Substitutions in a minibinder against a general stress protein

The target is the general stress protein FMN-binding split barrel domain-containing protein from Roseobacteraceae.

Target sequence, possibly a single domain: MNSGNKAIFWKRLSEIRAGMLIPDGADPRPMAHAVRSEDNALWFLTDKASDVAEAANRRAKARHVVSSPDAKLYATIDGQLSVETSRDKLDDIWTPMATAWFEGGRDDDRVCLVAFRPTRAEIWATKGTTQSLYQFAMANLTAGSPDLGEHEILEF

Starting minibinder: GRRRLSRRERAREYARFARELRRIFASAEDKPAAEVLEELRRLARRFRRRFPGDLDWGLAHMAELLQRYDSLYRALERELRRES

Folding the sequences together gives this model.
């Protein structure tokens, strides 16, 4: 059912540190993300002058793509970007890497906190060796295209 | 005066960044976390000065590499809290 599959999605996504973000009107780029399922969001830190920040100021739609055999998750995630100004959230999201990149720390004028809130995701999630073999065998007995794991569309 | 980098020069600088980052991580277990953090700051500063528009890639690359070094990441988090 839907809530259990969303929980698996968020759990496995949290094991992935970066993906390819594709904002409407901008070229795809690699982005480090922080997953916060309690917020129904992925969070990014970027430069106010970046294409991502510009897209987020317009509340643009975007797609975020992850591909991780280790996390057993492949996903295309559609959602909306927005700029966020909460200092509590910035503290929550801040990482040692952000400190290396923004010399003024959290108070650096150029820091931009961006939320990405999913509305829909298409996922391929493998469940494990026994389950994956069972799904592979069942897919080969059907008339449709074979799947090598759980394949779902999630709505948020 | 500095001139703009050619495509080949940019490729070499990106490769240098990736190589130096791997070197820092490979020796990290032999150093205090404060020293590792400072090396990362210096590397990031050099890259940002050369490629100010590629911060997103730099952050993503560093985050992906650290995914394989979870104990180092946690040590750096502890050091960051000590400095604050």
């Amino acid at each position: 059912m839907n809530s259990g599959n969303k929980a698996i999605f968020w759990k496995r996504l949290s094991e992935i540190r970066a993906g390819m973000l594709i904002p409407d009107g901008a070229d795809p780029r690699p982005m480090a993300h922080a997953v916060r399922s309690e917020d129904n969001a992925l969070w990014f830190l970027t430069d106010k002058a970046s294409d991502v920040a510009e897209a987020a100021n317009r509340r643009a739609k975007a797609r975020h793509v992850v591909s991780s055999p280790d996390a057993k998750l492949y996903a295309t995630i559609d959602g909306q970007l927005s700029v966020e100004t909460s200092r509590d959230k910035l503290d929550d999201i801040w990482t040692p890497m952000a400190t290396a990149w923004f010399e003024g720390g959290r108070d650096d004028d150029r820091v931009c906190l961006v939320a990405f809130r999913p509305t829909r995701a298409e996922i391929w999630a493998t469940k494990g060796t026994t389950q994956s073999l069972y799904q592979f065998a069942m897919a080969n007995l059907t008339a449709g295209s074979p799947d090598l794991g759980e394949h779902e569309i999630l709505e948020f | 005066g500095r001139r703009r980098l050619s495509r080949r020069e940019r490729a070499r600088e990106y490769a240098r960044f990736a190589r130096e980052l791997r070197r820092i991580f490979a020796s990290a277990e032999d150093k205090p976390a404060a020293e590792v953090l400072e090396e990362l700051r210096r590397l990031a500063r050099r890259f940002r000065r050369r490629f100010p528009g590629d911060l997103d890639w730099g952050l993503a690359h560093m985050a992906e590499l650290l995914q394989r070094y979870d104990s180092l990441y946690r040590a750096l988090e502890r050091e960051l809290r000590r400095e604050s």

Every structure and binding outcome here is a prediction drawn from a modeled interface, and none is measured.

1. What does E77D, in the binder's fourth helix, do to the starting design? Prediction: the substitution is computed to be favorable. Glu77 rests against the target's Pro96, whereas the shorter Asp77 keeps the negative charge and only grazes that proline. The reduced contact does not explain the gain. E77D is carried forward.

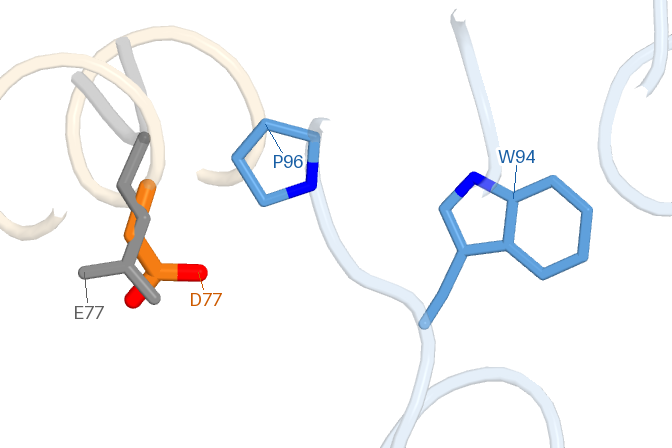
E77D beside target Trp94 and Pro96, with the old side chain in gray, the new one in orange and target residues in blue. Dashes in these pictures mark polar contacts in a single prediction; the description keeps to bonds found in a majority of the models.

2. How does an aromatic ring fare in the third helix, with M62F? Prediction: against the best design so far, it is computed to be unfavorable. Met62 lies against the target's Met97, Ala100 and Trp101, but with Phe62 the complex cannot be modeled reliably. A flexible methionine may follow this helical surface more easily than a rigid ring, and Met62 stays.

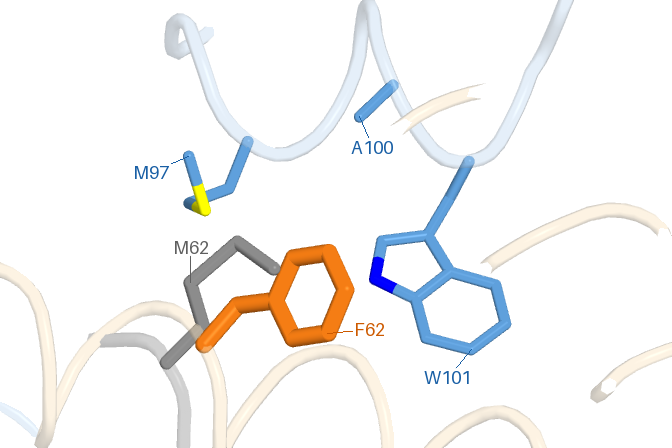
M62F with target Met97, Ala100 and Trp101.

3. What if D56L trades a charge in the third helix for a hydrocarbon of similar size? Prediction: this variant is computed to be strongly unfavorable. Asp56 touches the target's Met31 and hydrogen-bonds to its Thr46, while the leucine variant has no dependable placement. Leucine's side chain cannot form that bond, which may account for the cost. Asp56 is kept.

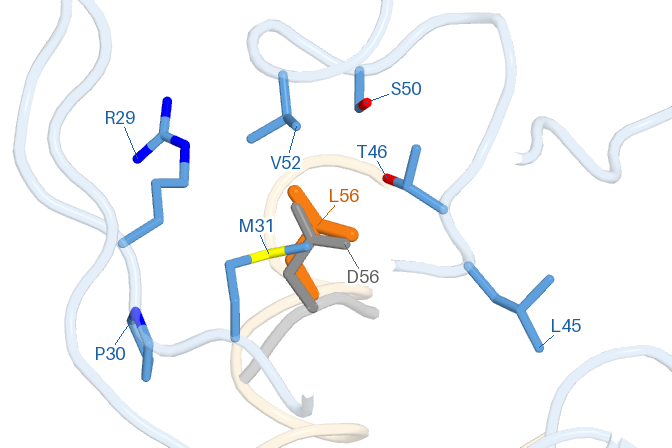
D56L among target residues including Arg29, Met31 and Thr46.

4. What comes of enlarging an alanine in the same helix with A63L? Prediction: the effect is computed to be strongly unfavorable. Ala63 just brushes the target's Arg17, Ala32 and Met97, and the arrangement with Leu63 is uncertain. Light contact need not mean spare room, and leucine plausibly crowds a helix that already lies close to the target. The alanine remains.

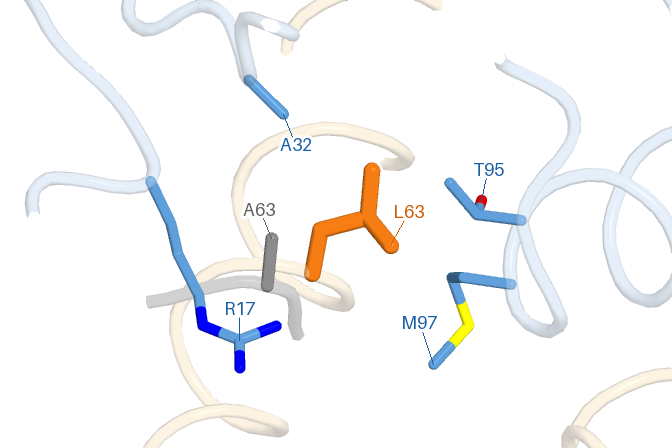
A63L near target Arg17, Ala32, Thr95 and Met97.

5. What happens when R41V/R45H replaces two arginines in the second helix? Prediction: the pair is computed to be unfavorable. Arg41 leans on the target's Thr99 and Ala100, and Arg45 forms a salt bridge with its Glu103. The variant yields no trustworthy complex. Valine has less reach and histidine is mostly uncharged, so either could be responsible. Both arginines stay.

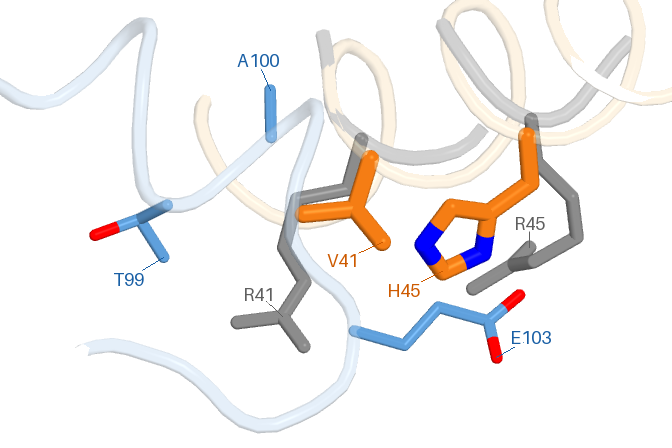
R41V/R45H with target Thr99, Ala100 and Glu103.

6. How does the second helix take a smaller hydrophobic residue, L37V? Prediction: it is computed to be unfavorable, and Leu37 is retained. Leucine reaches the target's Pro96 and Thr99, while valine makes no lasting contact, probably because it is too short. Elsewhere, binder Asp70 loses its salt bridge to target Arg17, and binder Arg48 and Leu80 lose their packing against target Glu103 and Trp94, respectively.

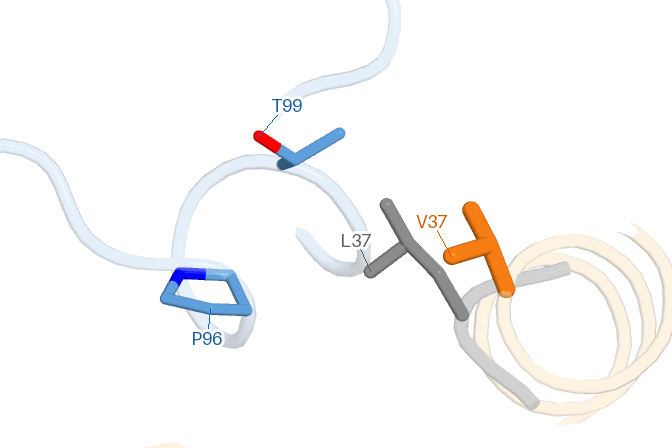
L37V beside target Pro96 and Thr99.

7. Where does R48A/M62E, spanning the second and third helices, lead? Prediction: together the substitutions are computed to be unfavorable. Arg48 hydrogen-bonds to the backbone of target Trp101 and pairs with the charge of target Glu103, whereas Ala48 simply rests on Trp101. Glu62 keeps target Met97 but gives up Ala100 and Trp101, and binder Tyr73 parts from Met97. A charge on this nonpolar patch may be costly, though this variant cannot separate the two effects. Neither substitution is kept.

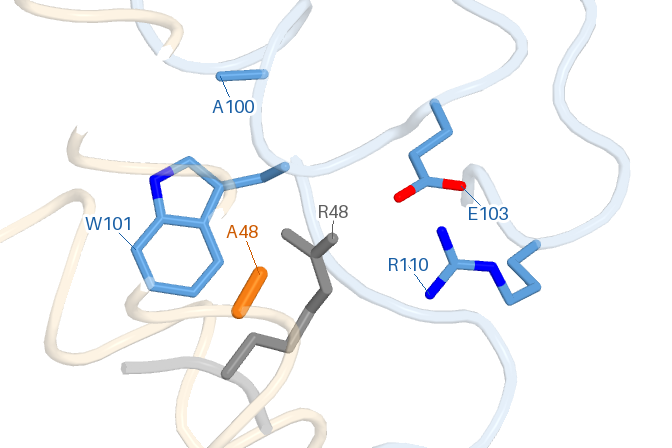
R48A with target Ala100, Trp101, Glu103 and Arg110.

8. What if G58M gives a glycine in the third helix a side chain? Prediction: the addition is computed to be unfavorable. Gly58 only skims the target's Trp101, and the methionine variant cannot be positioned with confidence. Methionine generally suits helices better than glycine, but there may be little room for it beside the tryptophan. Gly58 stays.

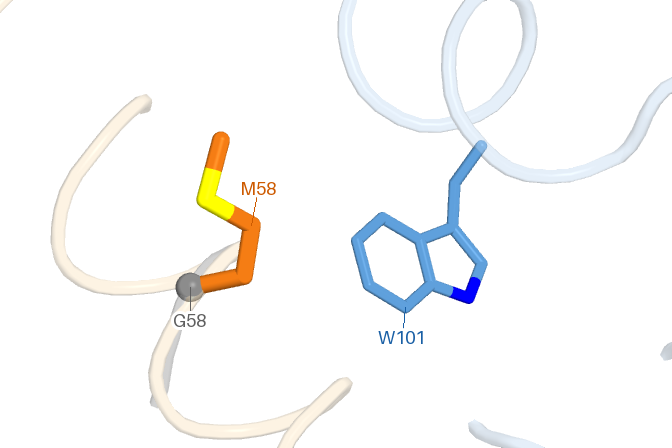
G58M next to target Trp101.

9. Does moving a branch point matter, as L59I does in the third helix? Prediction: the swap is computed to be about neutral. Leu59 contacts the target's Met97 and Trp101, while Ile59 contacts its Trp101 and Phe102. Binder Asp70, Tyr73 and Leu80 lose their respective interactions with target Arg17, Met97 and Thr95. Gains and losses may cancel, and the best design so far is unchanged.

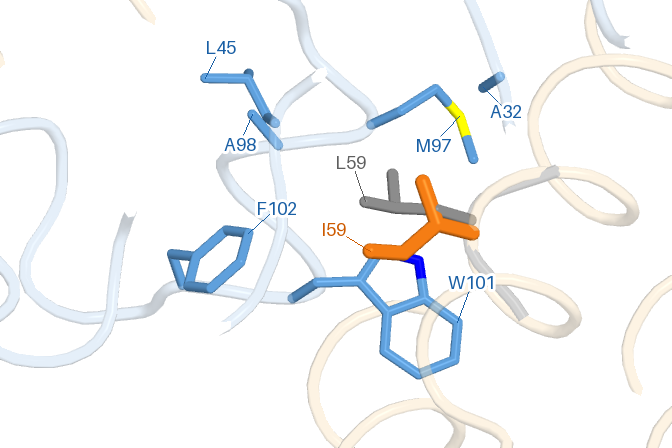
L59I among target residues including Met97, Trp101 and Phe102.

10. What about W57A/L59M, both in the third helix? Prediction: this combination is computed to be favorable. Ala57 meets the target's Pro30, as the much larger tryptophan does. Met59 keeps target Trp101 and exchanges Met97 for Phe102. The gain comes although binder Asp70 loses its salt bridge to target Arg17, and binder Ala44 and Arg48 lose packing against target Ala100 and Glu103, respectively. Isoleucine reaches the same aromatic rings without benefit, so methionine's flexibility or the removal of Trp57 may be what matters. Both substitutions are carried forward.

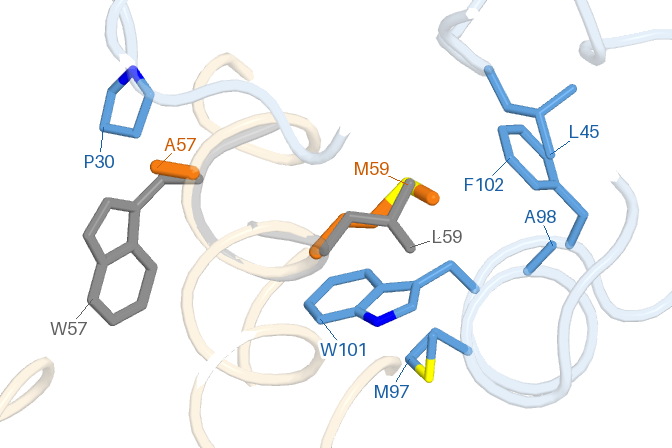
W57A/L59M with target residues including Pro30, Met97, Trp101 and Phe102.

11. What follows from A60M/D77A, in the third and fourth helices? Prediction: the variant is computed to be unfavorable and is set aside. Met60 touches the target's Pro30 and Met31 as alanine does, and position 77 still only grazes its Pro96. However, binder Gln67 loses a hydrogen bond to the backbone of target Glu15, and binder Leu80 leaves target Trp94 and Thr95. Bulk at position 60 might shift the binder, but D77A could also contribute.

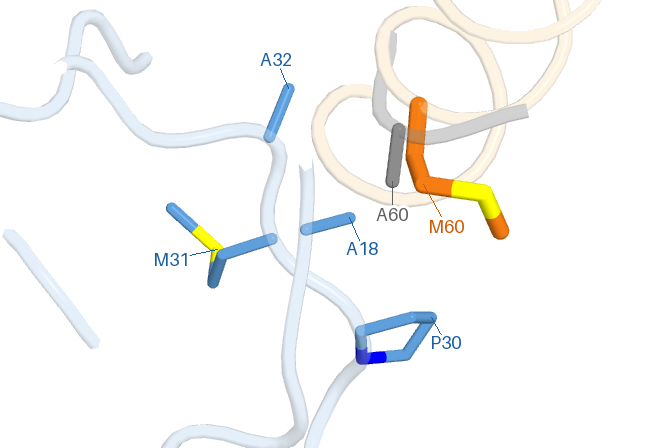
A60M beside target Ala18, Pro30, Met31 and Ala32.

12. How does removing a side chain with D56G compare with the best design so far? Prediction: it is computed to be unfavorable. Gly56 lacks the hydrogen bond to target Thr46 and scarcely reaches Pro30 and Met31. Binder Leu37, Leu66 and Leu76 also separate from target Thr99, Met97 and Pro96, respectively. Taken with D56L, this suggests that aspartate's polar group helps seat the helix, and Asp56 stays.

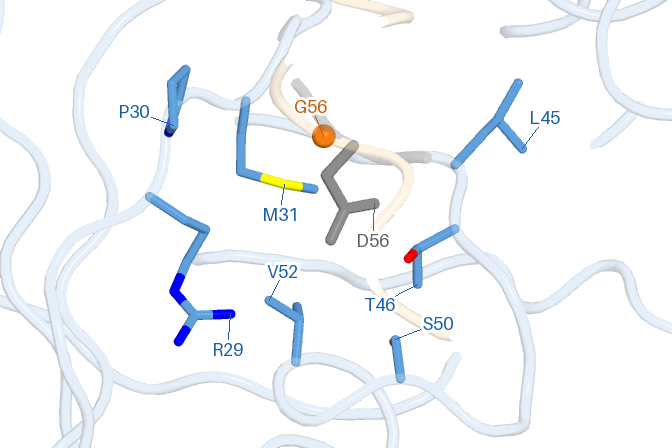
D56G among target residues including Pro30, Met31 and Thr46.

13. What does an unbranched chain do early in the third helix, with L55M? Prediction: the change is computed to be favorable. Met55 preserves leucine's contacts with the target's Trp101 and Phe102 and extends to its Thr46 and Asp47, although binder Leu80 loses target Thr99. The longer, more pliable chain may fit better between the aromatic pair and the neighboring strand. L55M joins the best design so far.

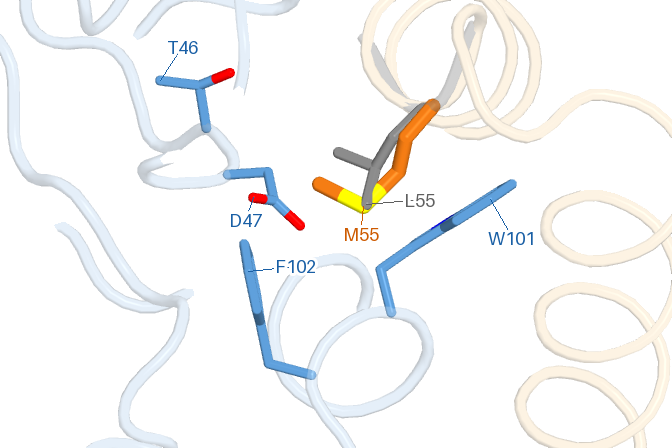
L55M with target Thr46, Asp47, Trp101 and Phe102.

14. What if G58F places a ring in the third helix? Prediction: this substitution is computed to be unfavorable. Phe58 lies against target Trp101, which glycine hardly reaches, but binder Phe17 loses that tryptophan. Binder Met59 moves from target Trp101 and Phe102 to Met97 and Ala98, while binder Asp70 regains its salt bridge to target Arg17. The ring appears to displace existing partners, consistent with the crowding inferred for G58M. Glycine is retained.

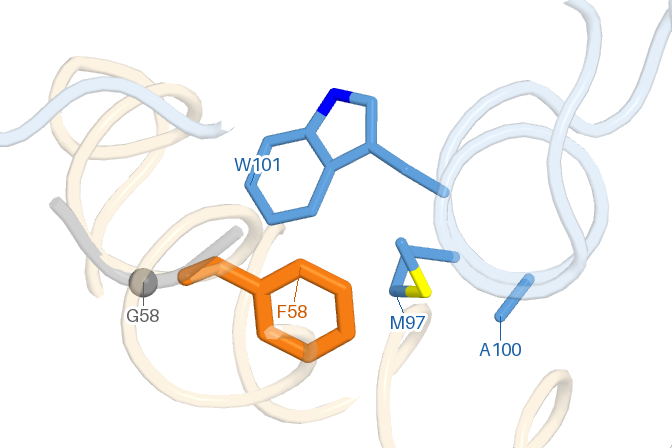
G58F near target Met97, Ala100 and Trp101.

15. How does the first helix respond to F17M? Prediction: the replacement is computed to be unfavorable. Phe17 sits against the target's Trp101, whereas Met17 finds no consistent partner on the target, and binder Met55 loses target Thr46. A broad, rigid ring probably holds against the tryptophan better than a flexible chain does here. Phe17 remains.

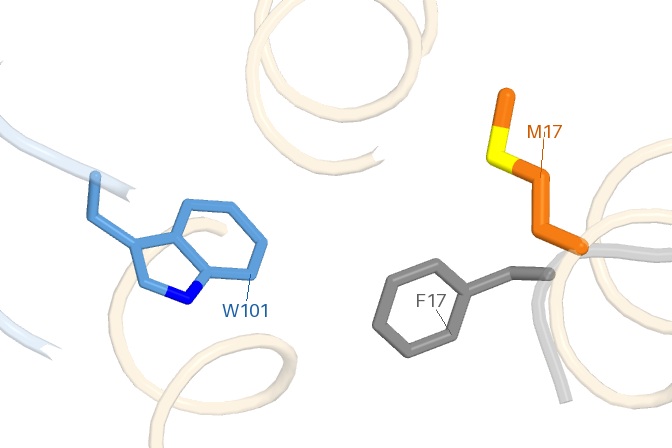
F17M beside target Trp101.

16. What is the effect of F17I/L80F, in the first and fourth helices? Prediction: the pair is computed to be strongly unfavorable, and neither substitution is kept. Like Met17, Ile17 loses target Trp101, and binder Met55 again leaves target Thr46. Leu80 covers the target's Trp94, Thr95 and Pro96, while Phe80 meets Trp94 and Thr99. The missing ring at position 17 likely contributes, but its share of the cost is unresolved.

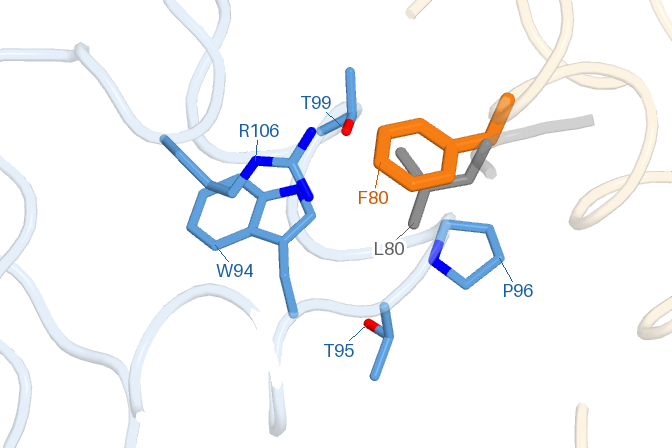
L80F with target Trp94, Thr95, Pro96, Thr99 and Arg106.

17. What does a larger residue do in the second helix, with L37Y? Prediction: tyrosine is computed to be unfavorable. In the best design so far Leu37 contacts the target's Thr99, and Tyr37 adds its Pro96, so the contacts do not explain the result. Since valine also fares worse, leucine's size and shape may suit the site, and it stays.

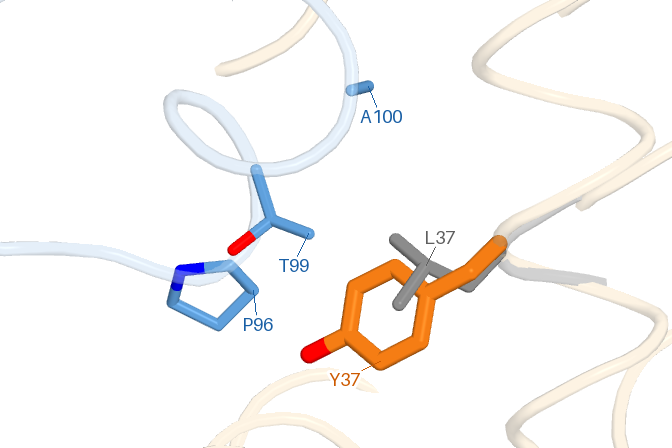
L37Y near target Pro96, Thr99 and Ala100.

18. How does F25V/D70P, in the first and fourth helices, turn out? Prediction: the variant is computed to be favorable. Neither Phe25 nor Val25 has a persistent target contact, and Pro70 gives up aspartate's faint touch on target Arg17. Elsewhere, binder Met59 gains target Met97. Proline can suit the start of a helix, so an indirect effect on the binder's shape is possible, but neither substitution can be credited alone. Both are carried forward.

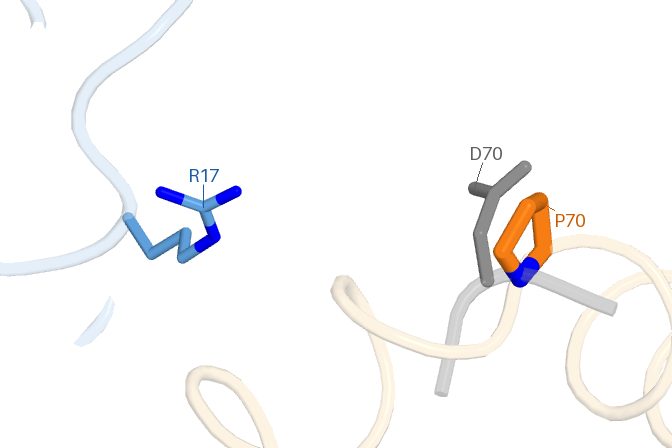
D70P with target Arg17.

19. What does R48A do by itself in the second helix? Prediction: it is computed to be essentially neutral. Ala48 only brushes the target's Trp101, giving up arginine's packing and backbone hydrogen bond there, along with the salt bridge to target Glu103. These interactions may add little overall, perhaps because water competes for the polar groups. That points toward M62E as the liability in variant 7, although the surrounding sequence differs. Arg48 stays.

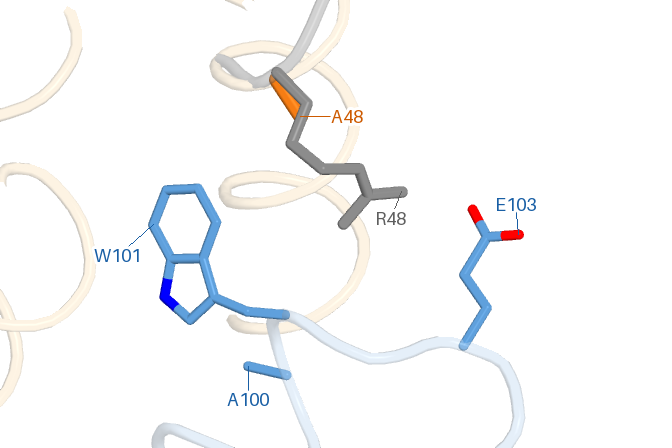
R48A beside target Ala100, Trp101 and Glu103.

The best design overall is variant 18, which carries F25V/L55M/W57A/L59M/D70P/E77D. It is computed to be far more favorable than the start, and its interface is modeled with confidence.

Final sequence: GRRRLSRRERAREYARFARELRRIVASAEDKPAAEVLEELRRLARRFRRRFPGDMDAGMAHMAELLQRYPSLYRALDRELRRES

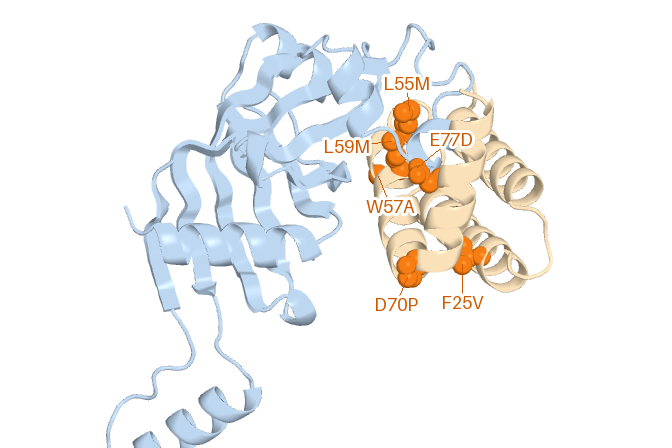
The whole final complex, with the target in pale blue, the binder in pale orange and side chains that differ from the start as orange spheres.

What, then, does this target want from a binder? The predictions favor a fitted nonpolar surface around its Met97, Trp101 and Phe102. The binder supplies this with an aromatic Phe17 and flexible methionines at 55, 59 and 62, with Met59 supported only in combination with Ala57. Binder Tyr73, Leu76 and Leu80 cover the target's nearby Pro96, and leucine is preferred to valine or tyrosine at binder position 37.

Among the binder's polar residues, the predictions most clearly favor Asp56, which hydrogen-bonds to target Thr46 and, in the final model, forms a salt bridge with target Arg29. They also favor keeping binder Arg41 and Arg45, judged as a pair, while Arg48 appears replaceable. They argue against bulk at binder positions 58 and 63, and possibly 60, and against a ring or, less certainly, a negative charge at 62.